An antibody Fv against an NlpC/P60 domain-containing protein

The binder covers a patch of loops and short helical stretches on an NlpC/P60 domain-containing protein from Priestia koreensis, a surface that mixes basic and polar side chains with prolines and valines.

Target sequence: MSTETLKNLGSPVPVSDMQPGDLVFFDTYKKDGHVGIYAGNGKFLECQGKTGVYIADMSKGYFQRKFNGRVRRI

Starting design: VH: EVQLQQSGPELVKPGASVKMSCKASGYTFTDYHMHWVKQKPGQGLEWIGYIEPYDGVTKYNEKFKGKATLTSDKSSSTAYMELSSLTSEDSAVYYCARNWVMDYWGQGTLVTVSA VL: DIVMTQSPATLSVTPGDRVSLSCRASQSVGEALHWYRQKSHESPRLLIKYADELESGIPSRFSGSGSGSDFTLSINSVEPEDVGVYYCQNHQNGVFTFGSGTKLEIK

The predicted pose of the binder on its target:
């Protein structure tokens, strides 16, 4: 499922209302090129490889700079 | 070249409403948030809110809830702000600004509220 | 709500001076701190994003530093065209806040 397909799922949510389980979008190699699942407290989940789920930080650093304010609730 | 062209100045009476526009060109309108910012004469910048034109989601500064209404029209690549129940405190220049980080700004719309 | 404190309120300088403008957030914002300049009768213009990223087209005499709650905008050699009001701005939890501004003027 592409990131373009994912940004059409569910309902749009303003960042102030973001909750664990919401999809969060980042401008990496392209607009909305990376997506994760918000996990609360400025953290989000991303998959790396077939079996790994990793926690990353969007409250500072690389992903804070790439976060584009798009949030979707499924 | 990204451009945000705002509508012309407005002279309005207290209690009335005004609706202003911000027409975007040079980029994909639905890809970026559009912010609105207030500046009273000789004063600083105050964030009003944003709209995400892709599907119309909005977030307002609590101070402007009930005062400002943000909308957009994808077919014309235009964002709108309506100010209601105008008072002299609403006399200001109003800017639109594009993107999560406000990288491009319109030229401003002067609103003067005069009895 | 985050309070943004800019200092000094007004800075009077001579062309060629190195200057630093301070911005302090009441709580940590990571690197989500941006700098704008507004010249008289103009719209604000983005100079620095995310504390230290120079926006395209902005002269290299501008630089930014800091993280968390303390941030600095530096101009290593002020030019007359740099006159204006400088604002810092953060966004946290989808709420956007501008500082009160620092007015830069030539003596």
């Amino acid at each position: 499922m592409s990131t373009e397909t994912l940004k059409n799922l569910g309902s749009p949510v303003p960042v102030s209302d973001m909750q664990p389980g919401d999809l969060v979008f980042f401008d990496t190699y392209k607009k909305d090129g990376h997506v994760g699942i918000y996990a609360g407290n400025g953290k989000f989940l991303e998959c790396q490889g077939k079996t790994g789920v990793y926690i990353a930080d969007m409250s500072k650093g690389y992903f804070q700079r790439k976060f584009n304010g798009r949030v979707r609730r499924i | 070249e990204v451009q945000l062209q705002q509508s012309g100045p407005e002279l309005v009476k207290p209690g009335a409403s005004v609706k202003m526009s911000c027409k975007a060109s040079g980029y994909t309108f639905t890809d970026y948030h559009m912010h609105w910012v207030k500046q009273k004469p000789g004063q600083g910048l105050e964030w009003i809110g944003y709209i995400e034109p892709y599907d119309g989601v909005t977030k307002y500064n609590e101070k402007f809830k009930g005062k400002a209404t943000l909308t957009s029209d994808k077919s014309s690549s235009t964002a709108y702000m309506e100010l209601s129940s105008l008072t002299s405190e609403d006399s200001a220049v109003y800017y639109c600004a594009r993107n999560w980080v406000m990288d491009y700004w319109g030229q401003g719309t002067l609103v003067t509220v005069s009895a | 709500d985050i309070v943004m404190t800019q200092s000094p309120a007004t800075l009077s300088v001579t062309p060629g001076d190195r200057v630093s403008l301070s911005c302090r957030a009441s709580q940590s914002v990571g690197e989500a701190l941006h700098w704008y300049r507004q010249k008289s009768h103009e719209s604000p213009r983005l100079l620095i994003k995310y504390a230290d990223e120079l926006e395209s087209g902005i002269p290299s005499r501008f630089s930014g530093s800091g993280s968390g709650s303390d941030f600095t905008l530096s101009i290593n050699s002020v030019e007359p065209e740099d006159v204006g009001v400088y604002y810092c701005q953060n966004h946290q939890n989808g709420v956007f806040t501008f500082g009160s501004g620092t007015k830069l003027e030539i003596k």

All structures and outcomes here are computed, not measured. Binder residues are marked HC (heavy chain) or LC (light chain) and numbered sequentially along each chain; unmarked residues are the target's. Each step modifies the reference, the best design so far.

Could HC Asp55 to Asn, LC Glu31 to Asp and LC Ala32 to Ser boost predicted affinity?

Prediction: No, it likely falls sharply. In the reference, HC Asp55 forms a salt bridge with Arg72, LC Glu31 hydrogen-bonds to the Gly61 backbone, and LC Ala32 lies against Gln64. The variant cannot be placed reliably, but lost charge and shorter reach are plausible causes.

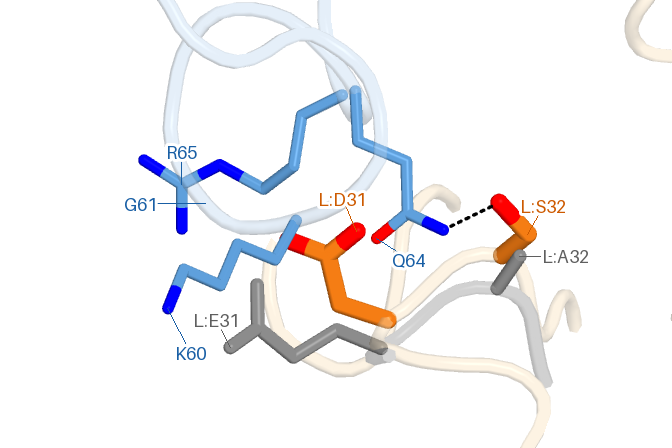
LC Glu31 to Asp and LC Ala32 to Ser near Gly61 and Gln64, with old side chains gray, new ones orange and target residues blue. These views use one predicted model apiece and draw its polar contacts as dashes; the description keeps to bonds found in a majority of the models.

Do LC Gly30 to Ile and LC Ala32 to Glu weaken modelled binding?

Prediction: Yes, greatly. LC Gly30 only grazes Ser59, Lys60 and Gln64, while LC Ala32 makes a backbone hydrogen bond to Gln64. No dependable pose emerges; larger side chains may crowd this close approach by CDR-L1.

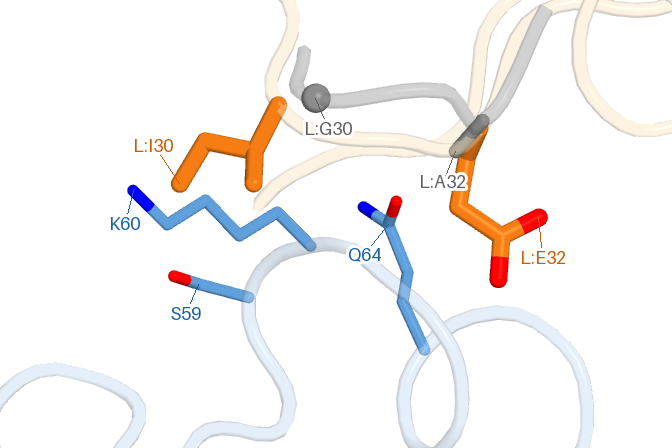
LC Gly30 to Ile and LC Ala32 to Glu, overlaid on the reference pose near Lys60 and Gln64.

What would you expect from HC Glu52 to Asp, HC Val57 to Ile and LC Asp52 to Phe?

Prediction: Probably much weaker binding, with an uncertain pose. The original acids pair with Arg70 and Arg65, respectively, and HC Val57 rests on Pro12, Val13 and Pro14. Shortening one acid and removing the other could disrupt both pairings.

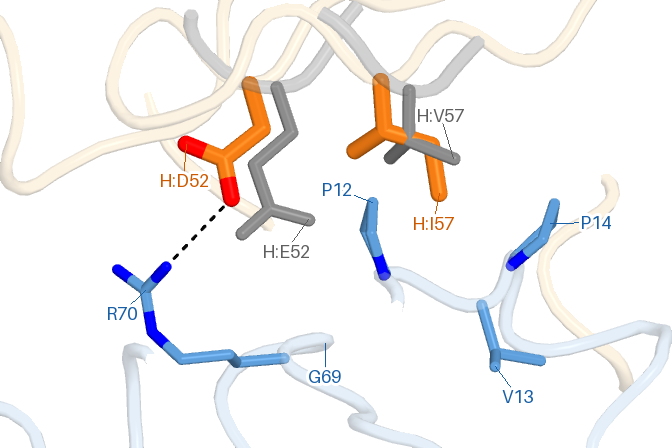
HC Val57 to Ile and HC Glu52 to Asp beside Pro12, Pro14 and Arg70.

Could HC Val57 to Asp and LC Tyr50 to Pro raise predicted affinity?

Prediction: No, it likely drops steeply, and the placement becomes doubtful. LC Tyr50 lies against Gln64 and Arg65, with a backbone hydrogen bond to the latter. Proline removes the aromatic ring and may distort CDR-L2. The share owed to HC Asp57 is unknown.

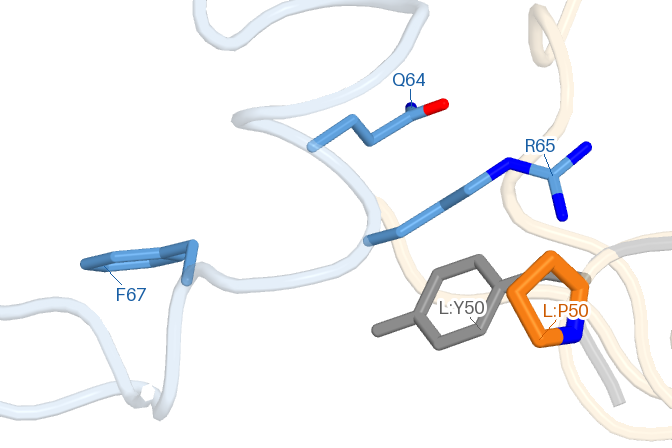
LC Tyr50 to Pro, overlaid on the reference pose near Gln64 and Arg65.

Do HC Glu52 to Arg and HC Lys59 to Tyr make a weaker binder in the model?

Prediction: Yes, far weaker, with no settled pose. A positive charge replaces the partner of Arg70, which suggests repulsion, and the lysine that hydrogen-bonds to Ser16 is also gone.

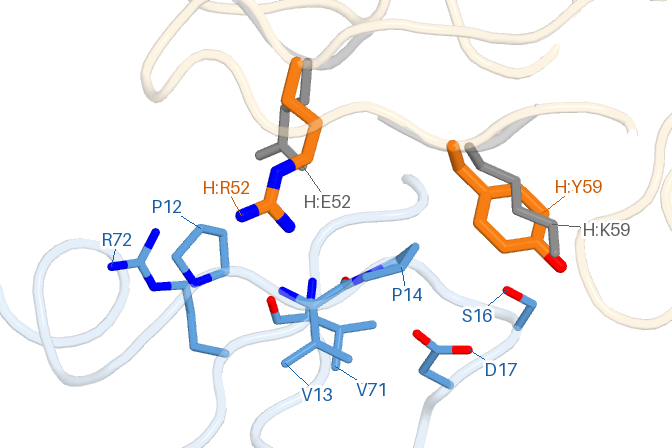
HC Glu52 to Arg and HC Lys59 to Tyr, overlaid on the reference pose near Pro14, Ser16 and Arg72.

What should HC Tyr54 to Asp and LC Gly94 to Arg do to predicted binding?

Prediction: Probably weaken it greatly. HC Tyr54 leans on Lys7 and hydrogen-bonds to Asn8, a span aspartate is unlikely to cover. LC Gly94 skims Val15 and Ser16, where arginine may not fit. The new contacts are unresolved.

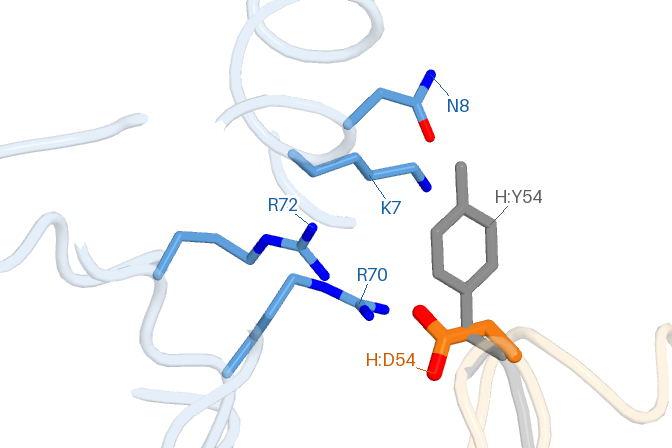
HC Tyr54 to Asp, overlaid on the reference pose near Lys7 and Asn8.

Could HC Asp31 to Arg, LC Gly30 to Leu and LC Asp52 to Glu strengthen modelled binding?

Prediction: No, it is likely much weaker, without a trustworthy pose. HC Asp31 contacts target Lys31, which could repel an arginine. Leucine adds bulk near Gln64, and the longer acid may pair differently with Arg65.

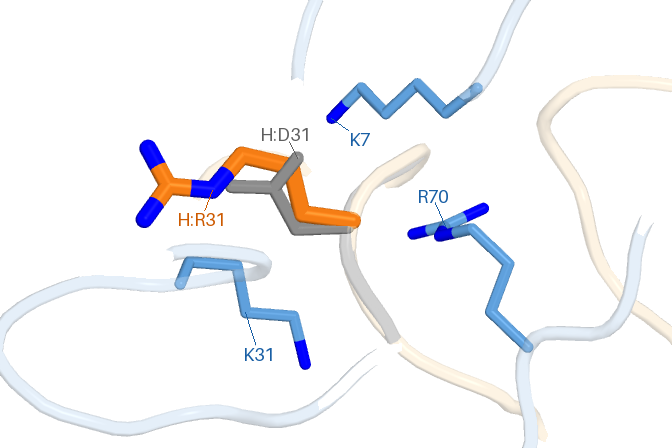
HC Asp31 to Arg, overlaid on the reference pose near target Lys7, Lys31 and Arg70.

Do HC Asp31 to Glu, LC Ala32 to Pro and LC Tyr50 to Leu lower predicted affinity?

Prediction: Yes, steeply. These positions make backbone hydrogen bonds to target Lys31, Gln64 and Arg65, respectively. The variant has no clear pose, but proline lacks a backbone NH, and leucine cannot offer Arg65 a flat ring.

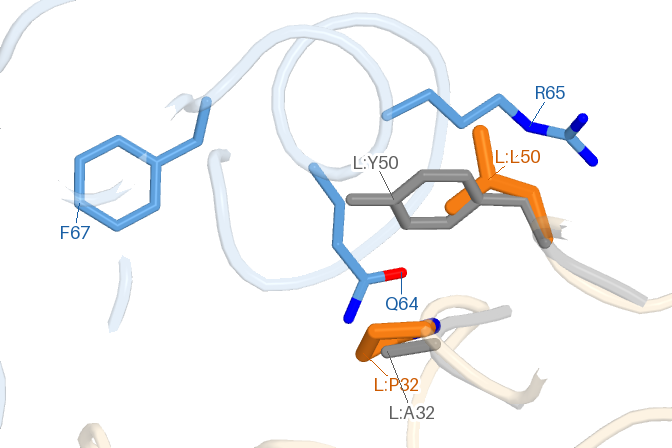
LC Tyr50 to Leu and LC Ala32 to Pro, overlaid on the reference pose near Gln64 and Arg65.

What would you expect from LC Gly30 to Arg and LC Gly94 to Tyr?

Prediction: Probably weaker binding, though by less than in earlier steps. Both glycines sit at the margins of contact, and the variant's placement is uncertain. These loops may need glycine's small size or its backbone freedom.

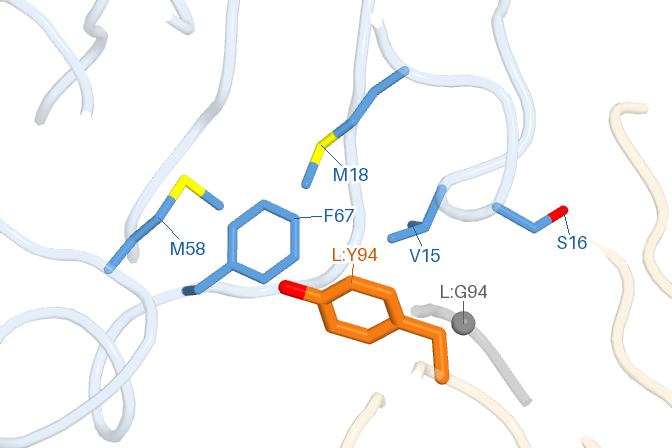
LC Gly94 to Tyr beside Val15, Ser16 and Phe67.

Could LC Asp52 to Ser and LC Glu53 to Gln improve predicted affinity?

Prediction: No, it likely falls a long way, and no firm pose remains. Both acids form salt bridges with Arg65. Their replacements are polar but neutral, which suggests that charge matters here, although neither is tested alone.

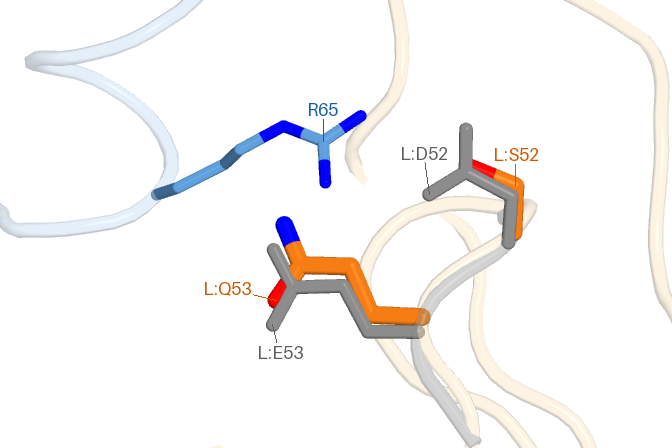
LC Glu53 to Gln and LC Asp52 to Ser, overlaid on the reference pose near Arg65.

Do HC Asn99 to Leu, LC Asp52 to Asn and LC Gly94 to Asp weaken modelled binding?

Prediction: Yes, severely, leaving the pose in doubt. HC Asn99 only brushes target Lys31. Asparagine at LC 52 keeps the shape but loses the charge facing Arg65, and LC Asp94 may crowd Val15.

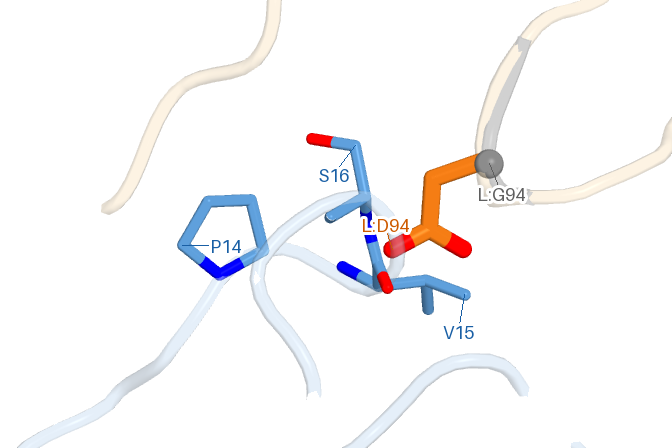
LC Gly94 to Asp, overlaid on the reference pose near Val15 and Ser16.

What should LC Gly30 to Ser, LC Glu31 to Asn and LC Gly94 to Asp do to predicted binding?

Prediction: Probably weaken it greatly. Both glycines gain side chains, and the shorter asparagine may miss the Gly61 backbone that LC Glu31 reaches. With no reliable pose, the cause stays open.

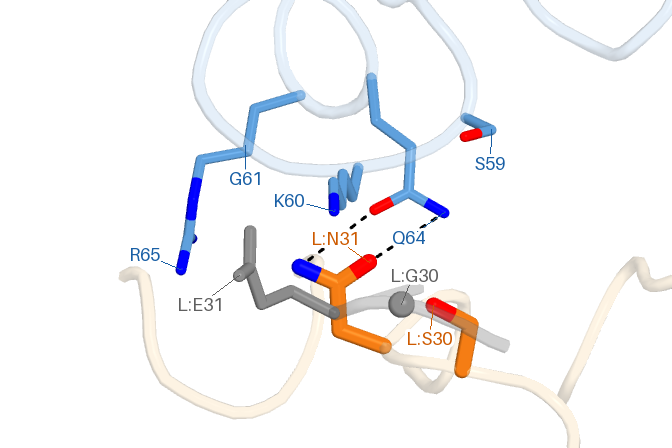
LC Glu31 to Asn and LC Gly30 to Ser near Lys60, Gly61 and Gln64.

Could HC Glu52 to Tyr, HC Val57 to Glu and HC Asn99 to Asp boost predicted affinity?

Prediction: Yes, it likely rises, and this design becomes the reference. HC Tyr52 trades the salt bridge with Arg70 for a hydrogen bond and packing against it. Aromatic rings pair well with arginine, which may explain the gain, though the replacement is not isolated. HC Glu57 keeps contact with Pro14 but loses Val13, and HC Asp99 makes no lasting contact.

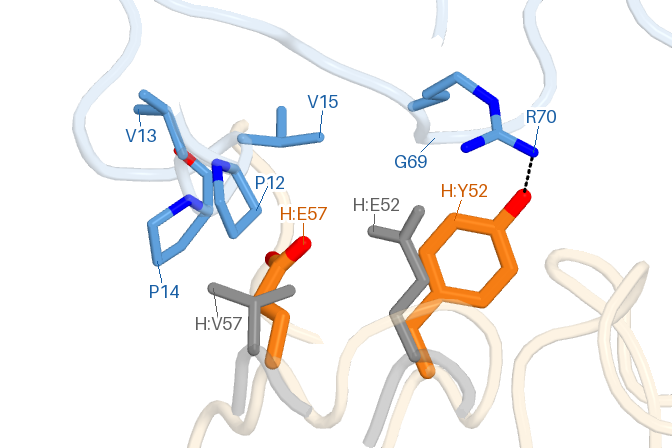
HC Val57 to Glu and HC Glu52 to Tyr beside Pro14 and Arg70.

Do HC Asp99 to Asn and HC Met102 to Leu make a weaker binder in the model?

Prediction: No, a stronger one, and both are carried forward. Neither CDR-H3 position touches the target consistently before or after, so contacts do not explain the gain.

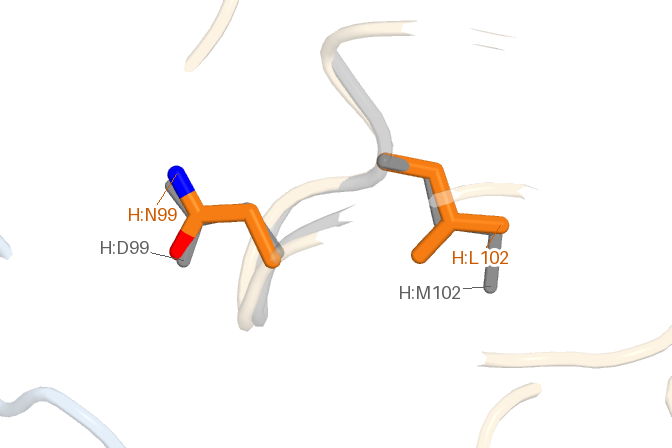
HC Asp99 to Asn and HC Met102 to Leu, with no target residue close enough to draw.

What would you expect from HC Glu57 to Val, HC Val101 to Ile and LC Val29 to Ile?

Prediction: Probably stronger binding, so all three enter the reference. HC Val57 covers Val13 and Pro14, where the glutamate now touches Pro12 and Pro14, and HC Tyr50 regains its hydrogen bond to the Val15 backbone. Valine plausibly suits this nonpolar stretch better. LC Ile29 keeps the backbone bond to Gln64, and HC 101 still has no steady contact.

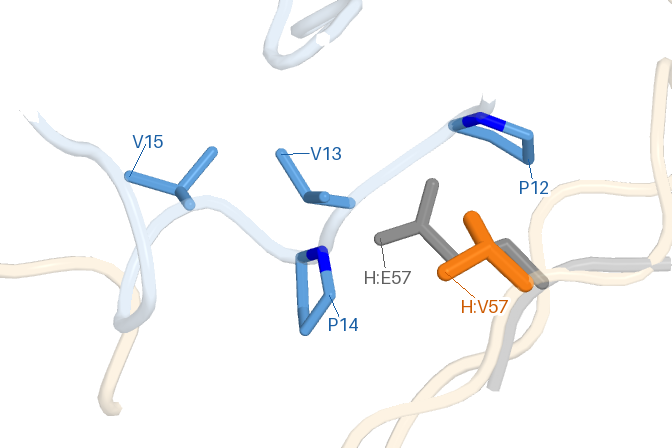
HC Glu57 to Val beside Pro12, Val13 and Pro14.

Could LC Ala32 to Asn, LC Tyr50 to Glu and LC Asp52 to Trp raise predicted affinity?

Prediction: No, it likely plunges, with no convincing pose. Arg65 loses its neighboring tyrosine and an acidic partner, and a ring and an acid in swapped positions apparently do not compensate. LC Asn32 may also crowd Gln64.

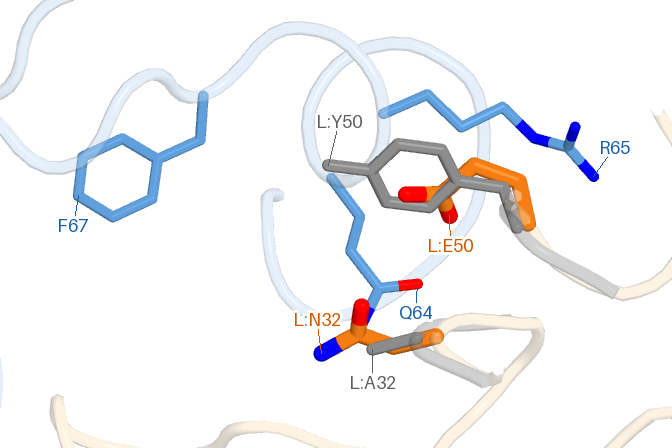
LC Tyr50 to Glu and LC Ala32 to Asn, overlaid on the reference pose near Gln64 and Arg65.

Do HC Tyr54 to Asn, HC Asp55 to Asn and LC Ala32 to Asn weaken modelled binding?

Prediction: Yes, greatly. The ring touching Lys7, Asn8 and now Arg70 disappears, along with the charge facing Arg72, while bulk is added near Gln64. The pose is too uncertain to show which matters most.

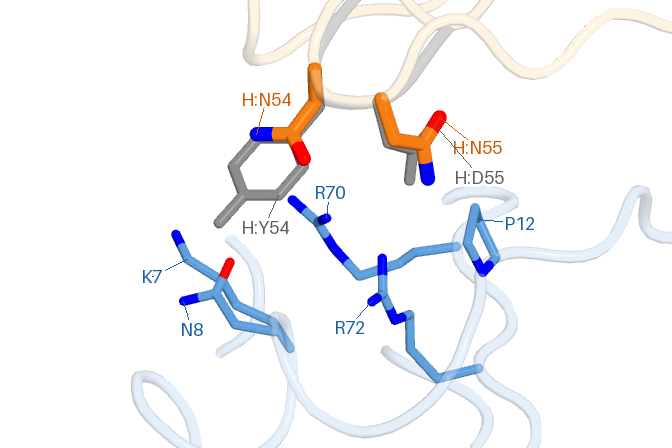
HC Tyr54 to Asn and HC Asp55 to Asn, overlaid on the reference pose near Lys7, Asn8 and Arg72.

The best design overall comes from step 15, with a confidently modelled interface and far better predicted binding than the start. Its net replacements are HC Glu52 to Tyr, HC Val101 to Ile, HC Met102 to Leu and LC Val29 to Ile.

Final design: VH: EVQLQQSGPELVKPGASVKMSCKASGYTFTDYHMHWVKQKPGQGLEWIGYIYPYDGVTKYNEKFKGKATLTSDKSSSTAYMELSSLTSEDSAVYYCARNWILDYWGQGTLVTVSA VL: DIVMTQSPATLSVTPGDRVSLSCRASQSIGEALHWYRQKSHESPRLLIKYADELESGIPSRFSGSGSGSDFTLSINSVEPEDVGVYYCQNHQNGVFTFGSGTKLEIK

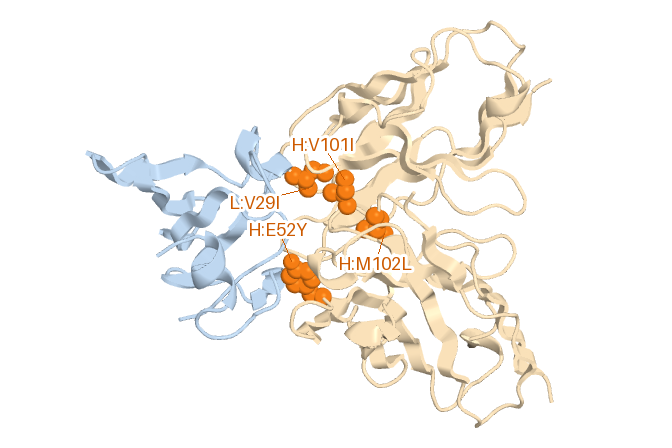
The final complex, with the target pale blue, the binder pale orange and side chains that differ from the start as orange spheres.

For this target, the predictions favor a matched partner for each interface arginine: LC Asp52, LC Glu53 and LC Tyr50 around Arg65, HC Asp55 at Arg72, and tyrosines at HC 52 and 54 against Arg70. They favor nonpolar cover from HC Val57 on Val13 and Pro14, and from the unvaried HC Trp100 on Val15 and Phe67 to Gly69. HC Asp31 meets target Lys31, HC Lys59 bonds to Ser16, and LC Glu31 reaches Gly61, while the CDR-L1 backbone holds Gln64.

The predictions argue against neutralizing the acids at Arg65 and Arg72, facing basic residues with arginine, removing interface tyrosines, or enlarging LC Gly30, LC Ala32 and LC Gly94. Since every step combines replacements, these are patterns across designs rather than proven effects of single residues.